A tryptophan, set on a strand beside leucines and near a row of glutamates, is the most distinctive residue of this site. The target is a bacterial protein containing a transcriptional coactivator p15 (PC4) C-terminal domain, and the binder is an antibody Fv. Every structure here is a computed model, and every binding outcome is a prediction rather than a measurement.

Target: MAEFTFNIEEHLLTLSENDKGWTKELNRVSFNGAEAKWDIRTWSPDHTKMGKGITLTNEEFKTILDAFRK

Starting Fv: VH: QVQLQQSGAELAKPGASVNLSCKASGYSDDIYFIHWVKQRPGQGLEWIGYIFPDLGSTSYNQQFKDKATLTADKSSSTAYMQLSRLTYEDSSVYYCARLSYSDSPDGDLLDVWGTGTTVTVSS VL: DVLMTQIPLSLPVSLGDQASISCRSSQNLQKGNAKSLLEWYLQKPGQSPKLLIYKVSNRASGVPDRFSGSGSGTDFTLKISRVEAEDLGVYYCFQRFHIPKTFGSGTKLEIK

Modelled complex:
Amino acid sequence: MAEFTFNIEEHLLTLSENDKGWTKELNRVSFNGAEAKWDIRTWSPDHTKMGKGITLTNEEFKTILDAFRK
Amino acid sequence: QVQLQQSGAELAKPGASVNLSCKASGYSDDIYFIHWVKQRPGQGLEWIGYIFPDLGSTSYNQQFKDKATLTADKSSSTAYMQLSRLTYEDSSVYYCARLSYSDSPDGDLLDVWGTGTTVTVSS
Amino acid sequence: DVLMTQIPLSLPVSLGDQASISCRSSQNLQKGNAKSLLEWYLQKPGQSPKLLIYKVSNRASGVPDRFSGSGSGTDFTLKISRVEAEDLGVYYCFQRFHIPKTFGSGTKLEIK
Repeated sequence: MAEFTFNIEEHLLTLSENDKGWTKELNRVSFNGAEAKWDIRTWSPDHTKMGKGITLTNEEFKTILDAFRK
Repeated sequence: QVQLQQSGAELAKPGASVNLSCKASGYSDDIYFIHWVKQRPGQGLEWIGYIFPDLGSTSYNQQFKDKATLTADKSSSTAYMQLSRLTYEDSSVYYCARLSYSDSPDGDLLDVWGTGTTVTVSS
Repeated sequence: DVLMTQIPLSLPVSLGDQASISCRSSQNLQKGNAKSLLEWYLQKPGQSPKLLIYKVSNRASGVPDRFSGSGSGTDFTLKISRVEAEDLGVYYCFQRFHIPKTFGSGTKLEIK
């Protein structure tokens, strides 16, 4: 059985940090070697553990960006 | 289609600052990052950092964090790099590069480079 | 910082030769099955760099199939099956896996 893997390819924003050093971030993340997607998720301080989050396709992320561009 | 036009050569004295620009022309809907790269005369490439223009988010090589400041102006499609407290070691060609990720099944990485801006620091 | 070491620093060739360029990273560029974020760039004399290979082995658009990339972990190779005059210049490997992102020292491919 192949192990679950992830790689943070790009870091964009740190949205918040809790008192234990966990951050909520916007990144581009590759899961299991798949093409990276836009990802909003909590992370442990050393980024070895991930918390709850959601991924967005490029098109979904563009939709969000376009909503703020007018 | 997309081209990057970099600002002209800079001649500056030690201790000064310079502002370099990187203007995109041509149409693109792609989500992209603007990377900046240093090349000293006759030497290799050093990654300075990138900016994500849509959000203004930056990532820096720690060696350049107190040297370079990256900004972008979305209305003019222009990215900027300010180099501060110049020394002779800052004399180099500086490239900007647009890197984008296609949303195709293959996820192609696409690159477009500017022609470089030469900065010369001299007494 | 991840040090990217290229061997050789200079590679003289005759046109039509096979060429092989090595790139070694000081840290692993691979996590489980995730592909290494390792790229190869060519800078021809007097020009800006240009992407040849991304994710170890994927040729960028318009790059001839005489260019191939391979490797994993810390050891990566770029091969040119038949060197042409347009291939001359300096080759750089580049890792985007760790921050800061880093280029290799460069390999100059030259005639003779």

Numbering runs sequentially along each chain. At the start, heavy I31, F33 and F52 surround that tryptophan, target W38, while light R96 and K101 form salt bridges with target E10. Each candidate is compared with the parent sequence, the best design so far, and its substitutions are carried forward only if it improves on that parent.

## Candidate 1

The heavy I31V+L55Y, light F97T+K101Y mutant should bind the target far less avidly than the parent sequence, by prediction. In the parent, heavy I31 rests against target W38, F61 and K62, and heavy L55 against target L13. Light F97 covers target N7, and light K101 pairs with target E10. The mutant has no reliable pose, so we cannot tell which change matters.

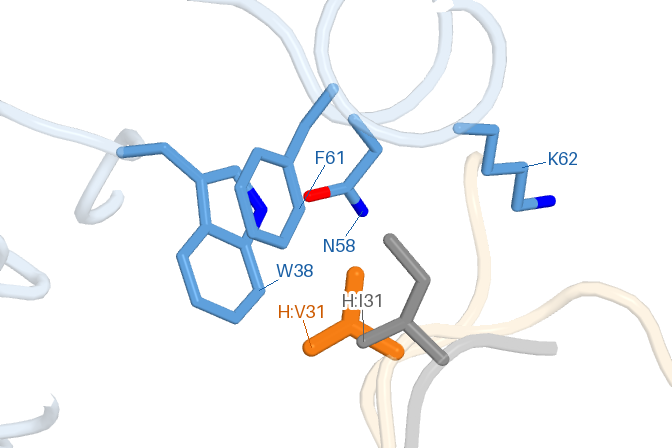
Heavy I31V, overlaid on the parent's pose near target W38, F61 and K62, with the old side chain gray, the new one orange and the target blue. Each close-up shows one of several predicted models, with close polar atoms joined by dashes; the text counts only contacts that most of the models share.

## Candidate 2

Once heavy D29I+I31M+F33L+D54P is introduced, the predicted interaction weakens. The new pose is uncertain. Proline cannot reproduce the salt bridge from heavy D54 to target R69, and both heavy I31 and F33 change shape beside target W38, so several explanations are open.

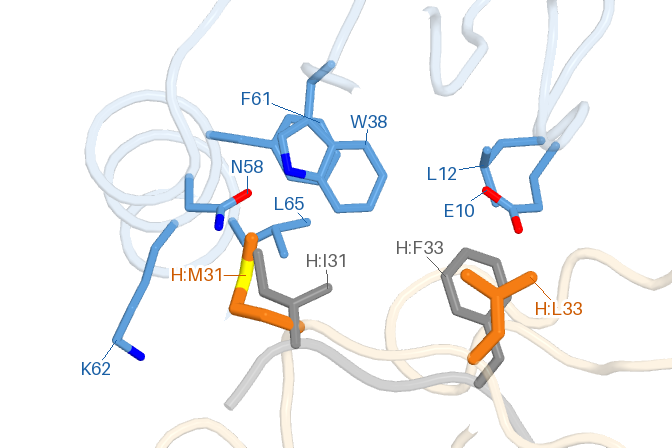
Heavy I31M+F33L near target L12, W38 and F61.

## Candidate 3

If heavy I31D+L55S+Y101E+G107Q is made, the binder is expected to bind much worse. No dependable pose emerges. Aspartate at heavy 31 would put a charge against the rings of target W38 and F61, a plausible cost, and serine offers target L13 little nonpolar surface.

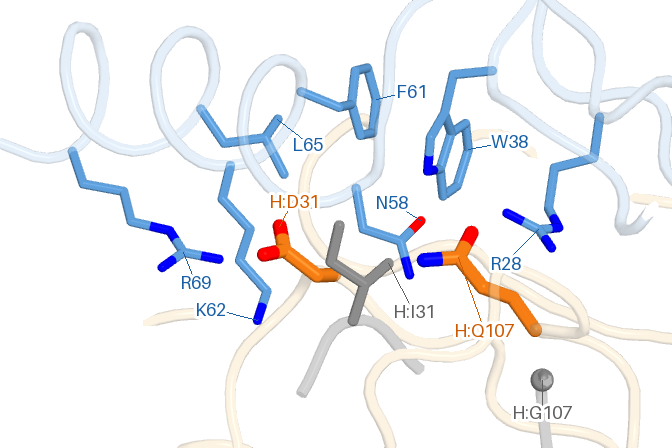
Heavy I31D+G107Q, overlaid on the parent's pose near target R28, W38 and F61.

## Candidate 4

Versus the parent sequence, the heavy Y50Q+S57G+D106E, light A34V variant is probably about as good a binder in the model. Heavy Y50 and S57 give up their hydrogen bonds to target E10, H11 and L12. New contacts may compensate: light V34 meets target N7, and heavy D103 hydrogen-bonds to target N58. The parent stays.

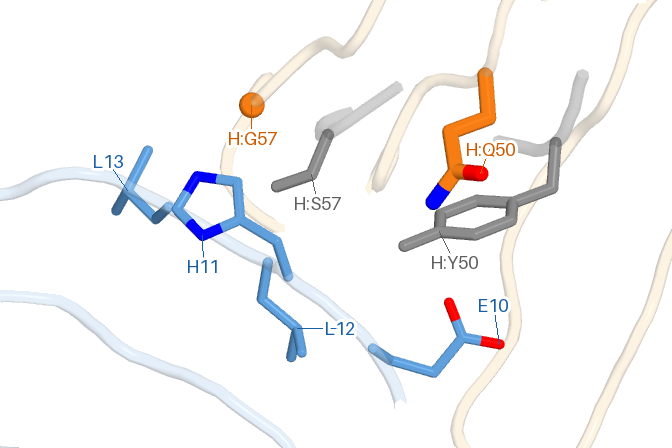
Heavy Y50Q+S57G near target E10, H11 and L12.

## Candidate 5

We examine binding for light K35S+K55H+R96K+F97H, and the predicted result is a loss relative to the parent sequence. Two salt bridges disappear, from light K55 to target E35 and from light R96 to target E10. A new hydrogen bond from light H97 to target N7 apparently does not make up for them.

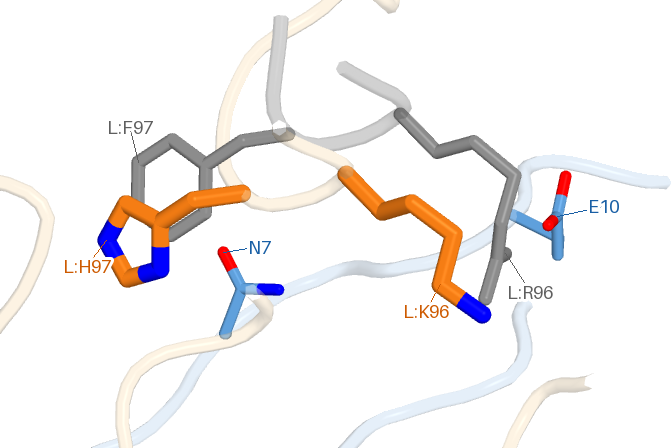
Light R96K+F97H near target N7 and E10.

## Candidate 6

Introducing heavy Y50T+D54F+L55P+D103S is predicted to lower binding. In the parent, heavy Y50, D54 and L55 hold target E10, R69 and L13, respectively. Changing all three may disrupt the grip of CDR-H2, but the new pose is too uncertain to show it.

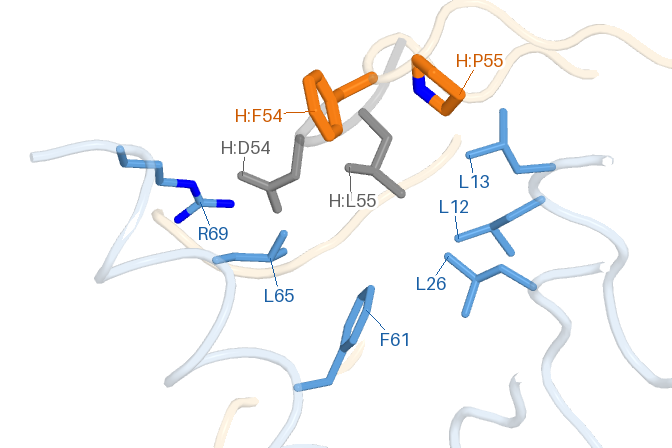
Heavy D54F+L55P near target L13, L65 and R69.

## Candidate 7

The light A34G+H98K mutant should bind more avidly than the parent sequence, according to the model. Light G34, like the alanine, only grazes target G33. Light K98 hydrogen-bonds to target N7, which the histidine did not, and light F97 and K101 add hydrogen bonds to target N7 and the E9 backbone. These gains may outweigh the lost bonds from heavy Y50 and light R96 to target E10. This becomes the parent sequence.

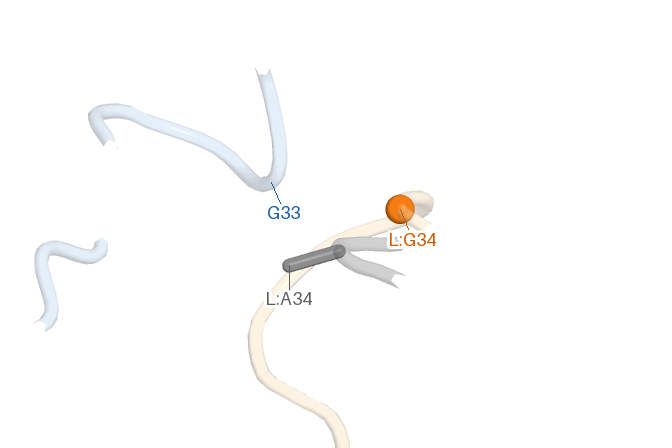
Light A34G beside target G33, with the earlier binder overlaid on the new pose.

## Candidate 8

Once light G34A+F97Y is introduced, the computed interaction weakens. Light Y97 keeps the phenylalanine's contacts with target N7, and light A34 gains a backbone hydrogen bond to target G33. Heavy D103 now approaches the like charge of target E59, but the contacts offer no clear explanation.

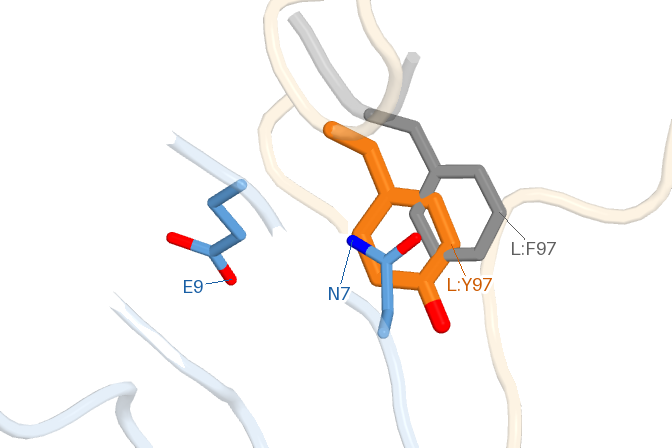
Light F97Y near target N7 and E9.

## Candidate 9

If heavy F33S+S100T+L110M, light A60F is made, the binder is predicted to bind better. None of the new side chains steadily touches the target, and heavy 33 surrenders its packing on target E10, L12, R28 and W38. However, heavy Y101 now hydrogen-bonds to target E10 and lies against W38, while heavy D29 gains a salt bridge to target K62. Perhaps the small serine makes room for the tyrosine. All four substitutions enter the parent sequence.

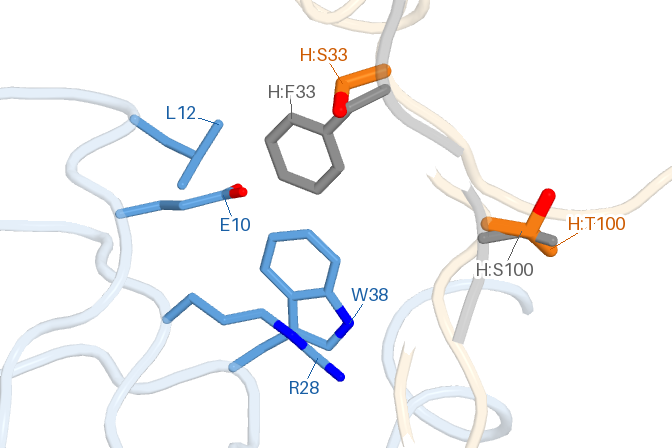
Heavy F33S+S100T near target E10, R28 and W38.

## Candidate 10

Versus the parent sequence, the heavy Y50S+D54M+Y101T variant is probably a far weaker binder in the model. It has no trustworthy pose. Both tyrosines that contact target E10 become short side chains, and methionine has no charge to pair with target R69.

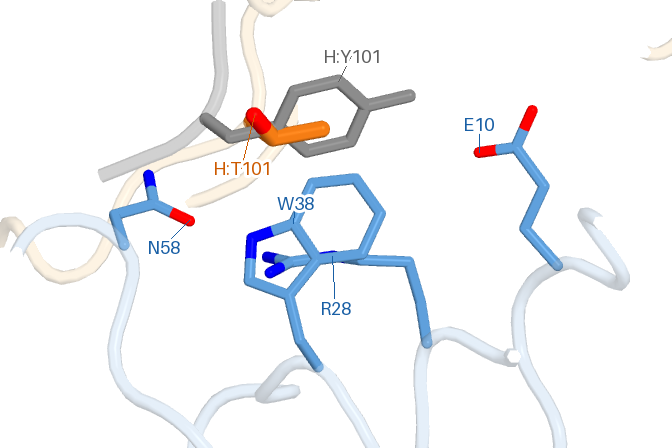
Heavy Y101T near target E10, R28 and W38.

## Candidate 11

For heavy L99F+Y101H+G107D, light K98A, the computed result is a large loss of binding relative to the parent sequence. Heavy H101 still meets target R28 and W38 but lacks the tyrosine's bonds to target E10 and N58. Heavy D107 also sits near target E35, where repulsion may add to the cost.

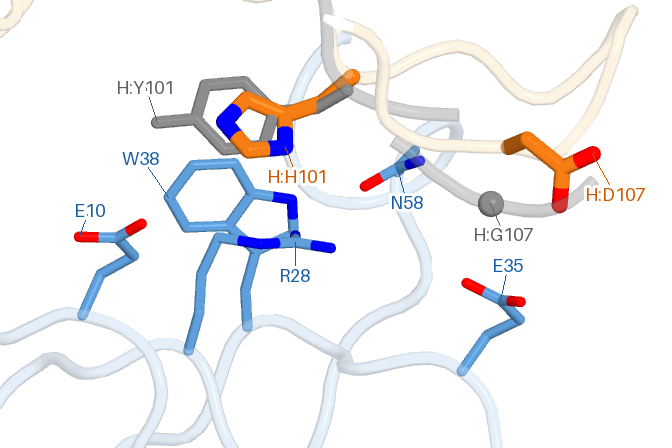
Heavy Y101H+G107D near target E10, R28, E35 and W38.

## Candidate 12

Introducing heavy H35Y+L99M+Y101F, light G34Q is expected to lower binding. Heavy F101 keeps the packing on target R28 and W38 but has no hydroxyl for target E10. Heavy Y35 bonds to that glutamate instead, and light Q34 to target E9, yet the candidate falls short. The lost salt bridge from heavy D29 to target K62 may contribute.

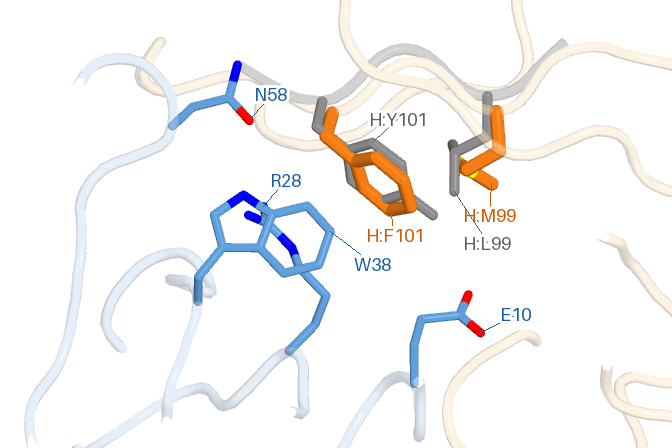
Heavy L99M+Y101F near target E10, R28 and W38.

## Candidate 13

The heavy T100S, light G34A+K98H mutant should bind about as the parent sequence does, by prediction. Light A34 settles against target G33, light K98's now slight contact with target N7 goes, and light K101 loses its bond to the target E9 backbone. These three reversions suggest that the residues they remove are dispensable in this background. The parent stays.

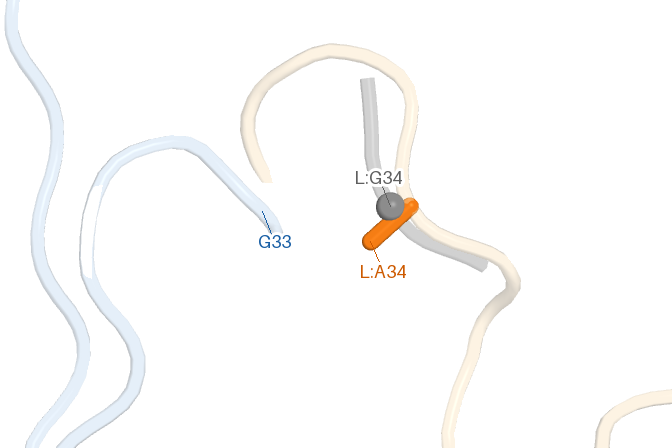
Light G34A beside target G33.

## Candidate 14

Once heavy L99T, light F97H is introduced, the modelled interaction weakens. Light H97 adds a hydrogen bond to target N7, but heavy D103 and light K101 lose theirs to the backbone of target E59 and E9. As in candidate 5, an extra bond from this histidine does not ensure a gain.

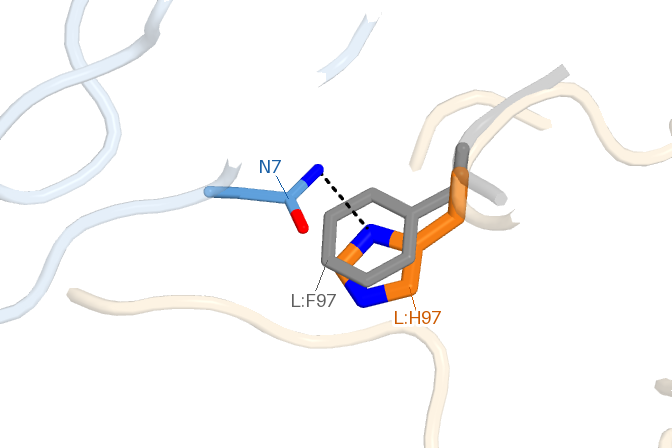
Light F97H beside target N7.

## Candidate 15

If light L37N+I99R+P100E is made, the binder is expected to bind better. Light L37 merely lay against target E9, whereas asparagine hydrogen-bonds to it, plausibly a better match for an acidic residue. Light R99 rests on target H11, where isoleucine contacted E10, and light E100 makes no steady contact. The three share the credit and enter the parent sequence.

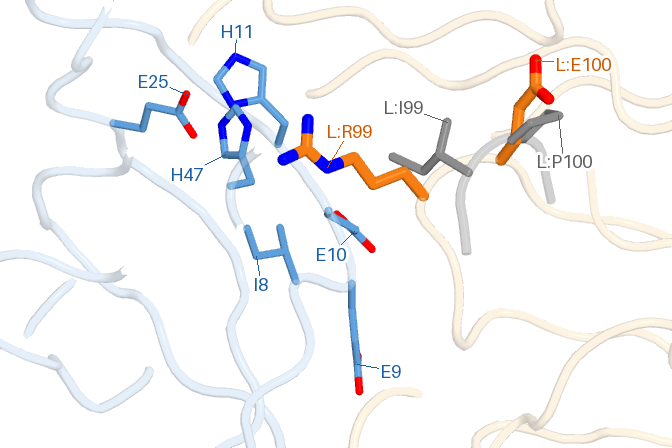
Light I99R+P100E near target E9, E10 and H11.

## Candidate 16

Versus the parent sequence, the heavy D29S+S102Q+D103N+D108E variant is probably the weaker binder in the model. Heavy N103 bonds to target E59 without a like charge, but lacks the aspartate's hydrogen bonds to the backbone of target N58 and E59. Heavy Y101 also loses its bond to target N58, while heavy E108 keeps the salt bridge to target R28. Anchoring at the helix may matter more than relieving repulsion.

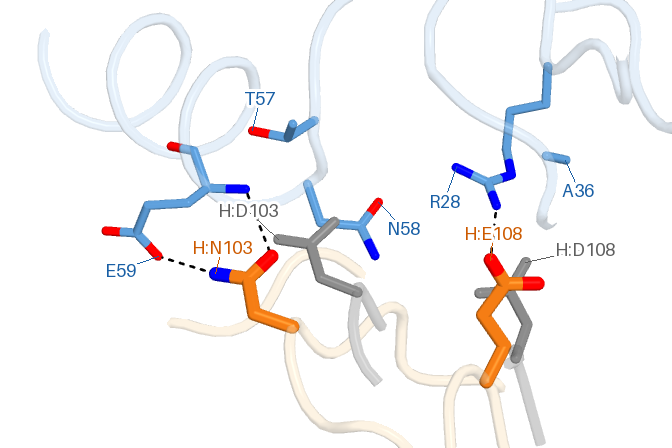
Heavy D103N+D108E near target R28, N58 and E59.

## Candidate 17

We examine binding for heavy Y50F+Y101M, light R96K, and the prediction is a loss relative to the parent sequence. Both heavy positions still pack against the target, but their hydrogen bonds to target E10, N58 and the H11 backbone vanish. Light 96 only brushes target E9 either way, so the missing bonds are the likelier cause.

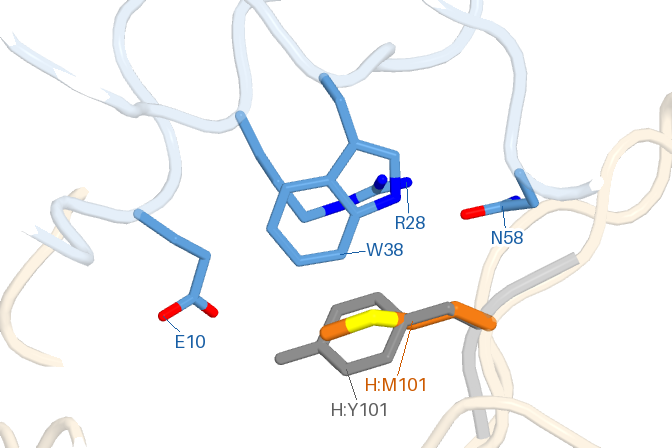
Heavy Y101M near target E10, R28 and W38.

## Candidate 18

Introducing heavy S57Q+S102T+D108S, light K31R is predicted to lower binding. Light R31 gains salt bridges to target E9 and E35 but loses the lysine's backbone bond to target G33. Heavy Q57 drops the bond to the target L12 backbone, and heavy S108 the salt bridge to target R28. The trade appears unfavorable.

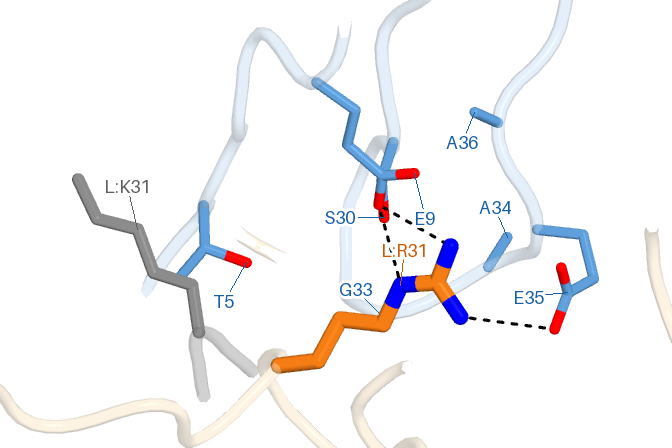
Light K31R near target E9, G33 and E35.

## What the target wants

The best design is candidate 15, with a confidently modelled interface and far better predicted binding than the start. It carries heavy F33S+S100T+L110M and light A34G+L37N+A60F+H98K+I99R+P100E.

Final Fv: VH: QVQLQQSGAELAKPGASVNLSCKASGYSDDIYSIHWVKQRPGQGLEWIGYIFPDLGSTSYNQQFKDKATLTADKSSSTAYMQLSRLTYEDSSVYYCARLTYSDSPDGDLMDVWGTGTTVTVSS VL: DVLMTQIPLSLPVSLGDQASISCRSSQNLQKGNGKSNLEWYLQKPGQSPKLLIYKVSNRFSGVPDRFSGSGSGTDFTLKISRVEAEDLGVYYCFQRFKREKTFGSGTKLEIK

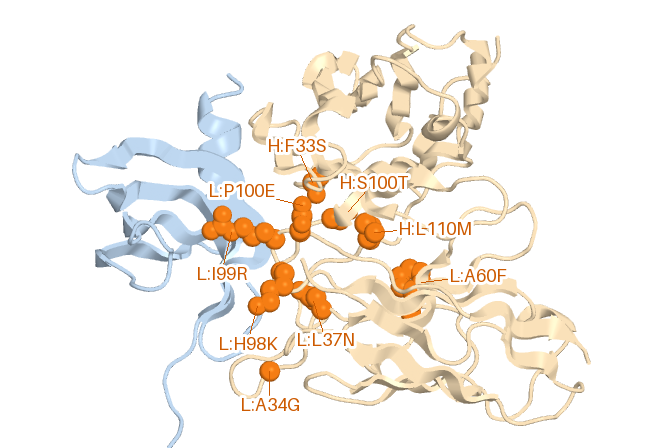
The final complex, with the target pale blue, the binder pale orange and the side chains that differ from the start as orange spheres.

The predictions favor nonpolar side chains at heavy 31, 52 and 55, covering target L12, L13, W38, F61 and L65. They favor tyrosine at heavy 101, whose ring packs on target R28 and W38 while its hydroxyl reaches E10, with a small residue at heavy 33. Phenylalanine remains the choice at light 97, against target N7.

Around this core, the favored design pairs heavy D54 with target R69, heavy D108 with target R28, and light K55 with target E35. Light N37 hydrogen-bonds to target E9, and heavy Y50, S57 and D103 to the target backbone, although the first two of these heavy residues can be replaced together in one background.

The predictions argue against replacing heavy I31, D54, L55 or Y101 or light F97, and against adding an acid near target E35. Each of those changes comes with other substitutions, so these are patterns rather than isolated effects. They also caution against giving up established contacts simply to add a hydrogen bond or salt bridge elsewhere.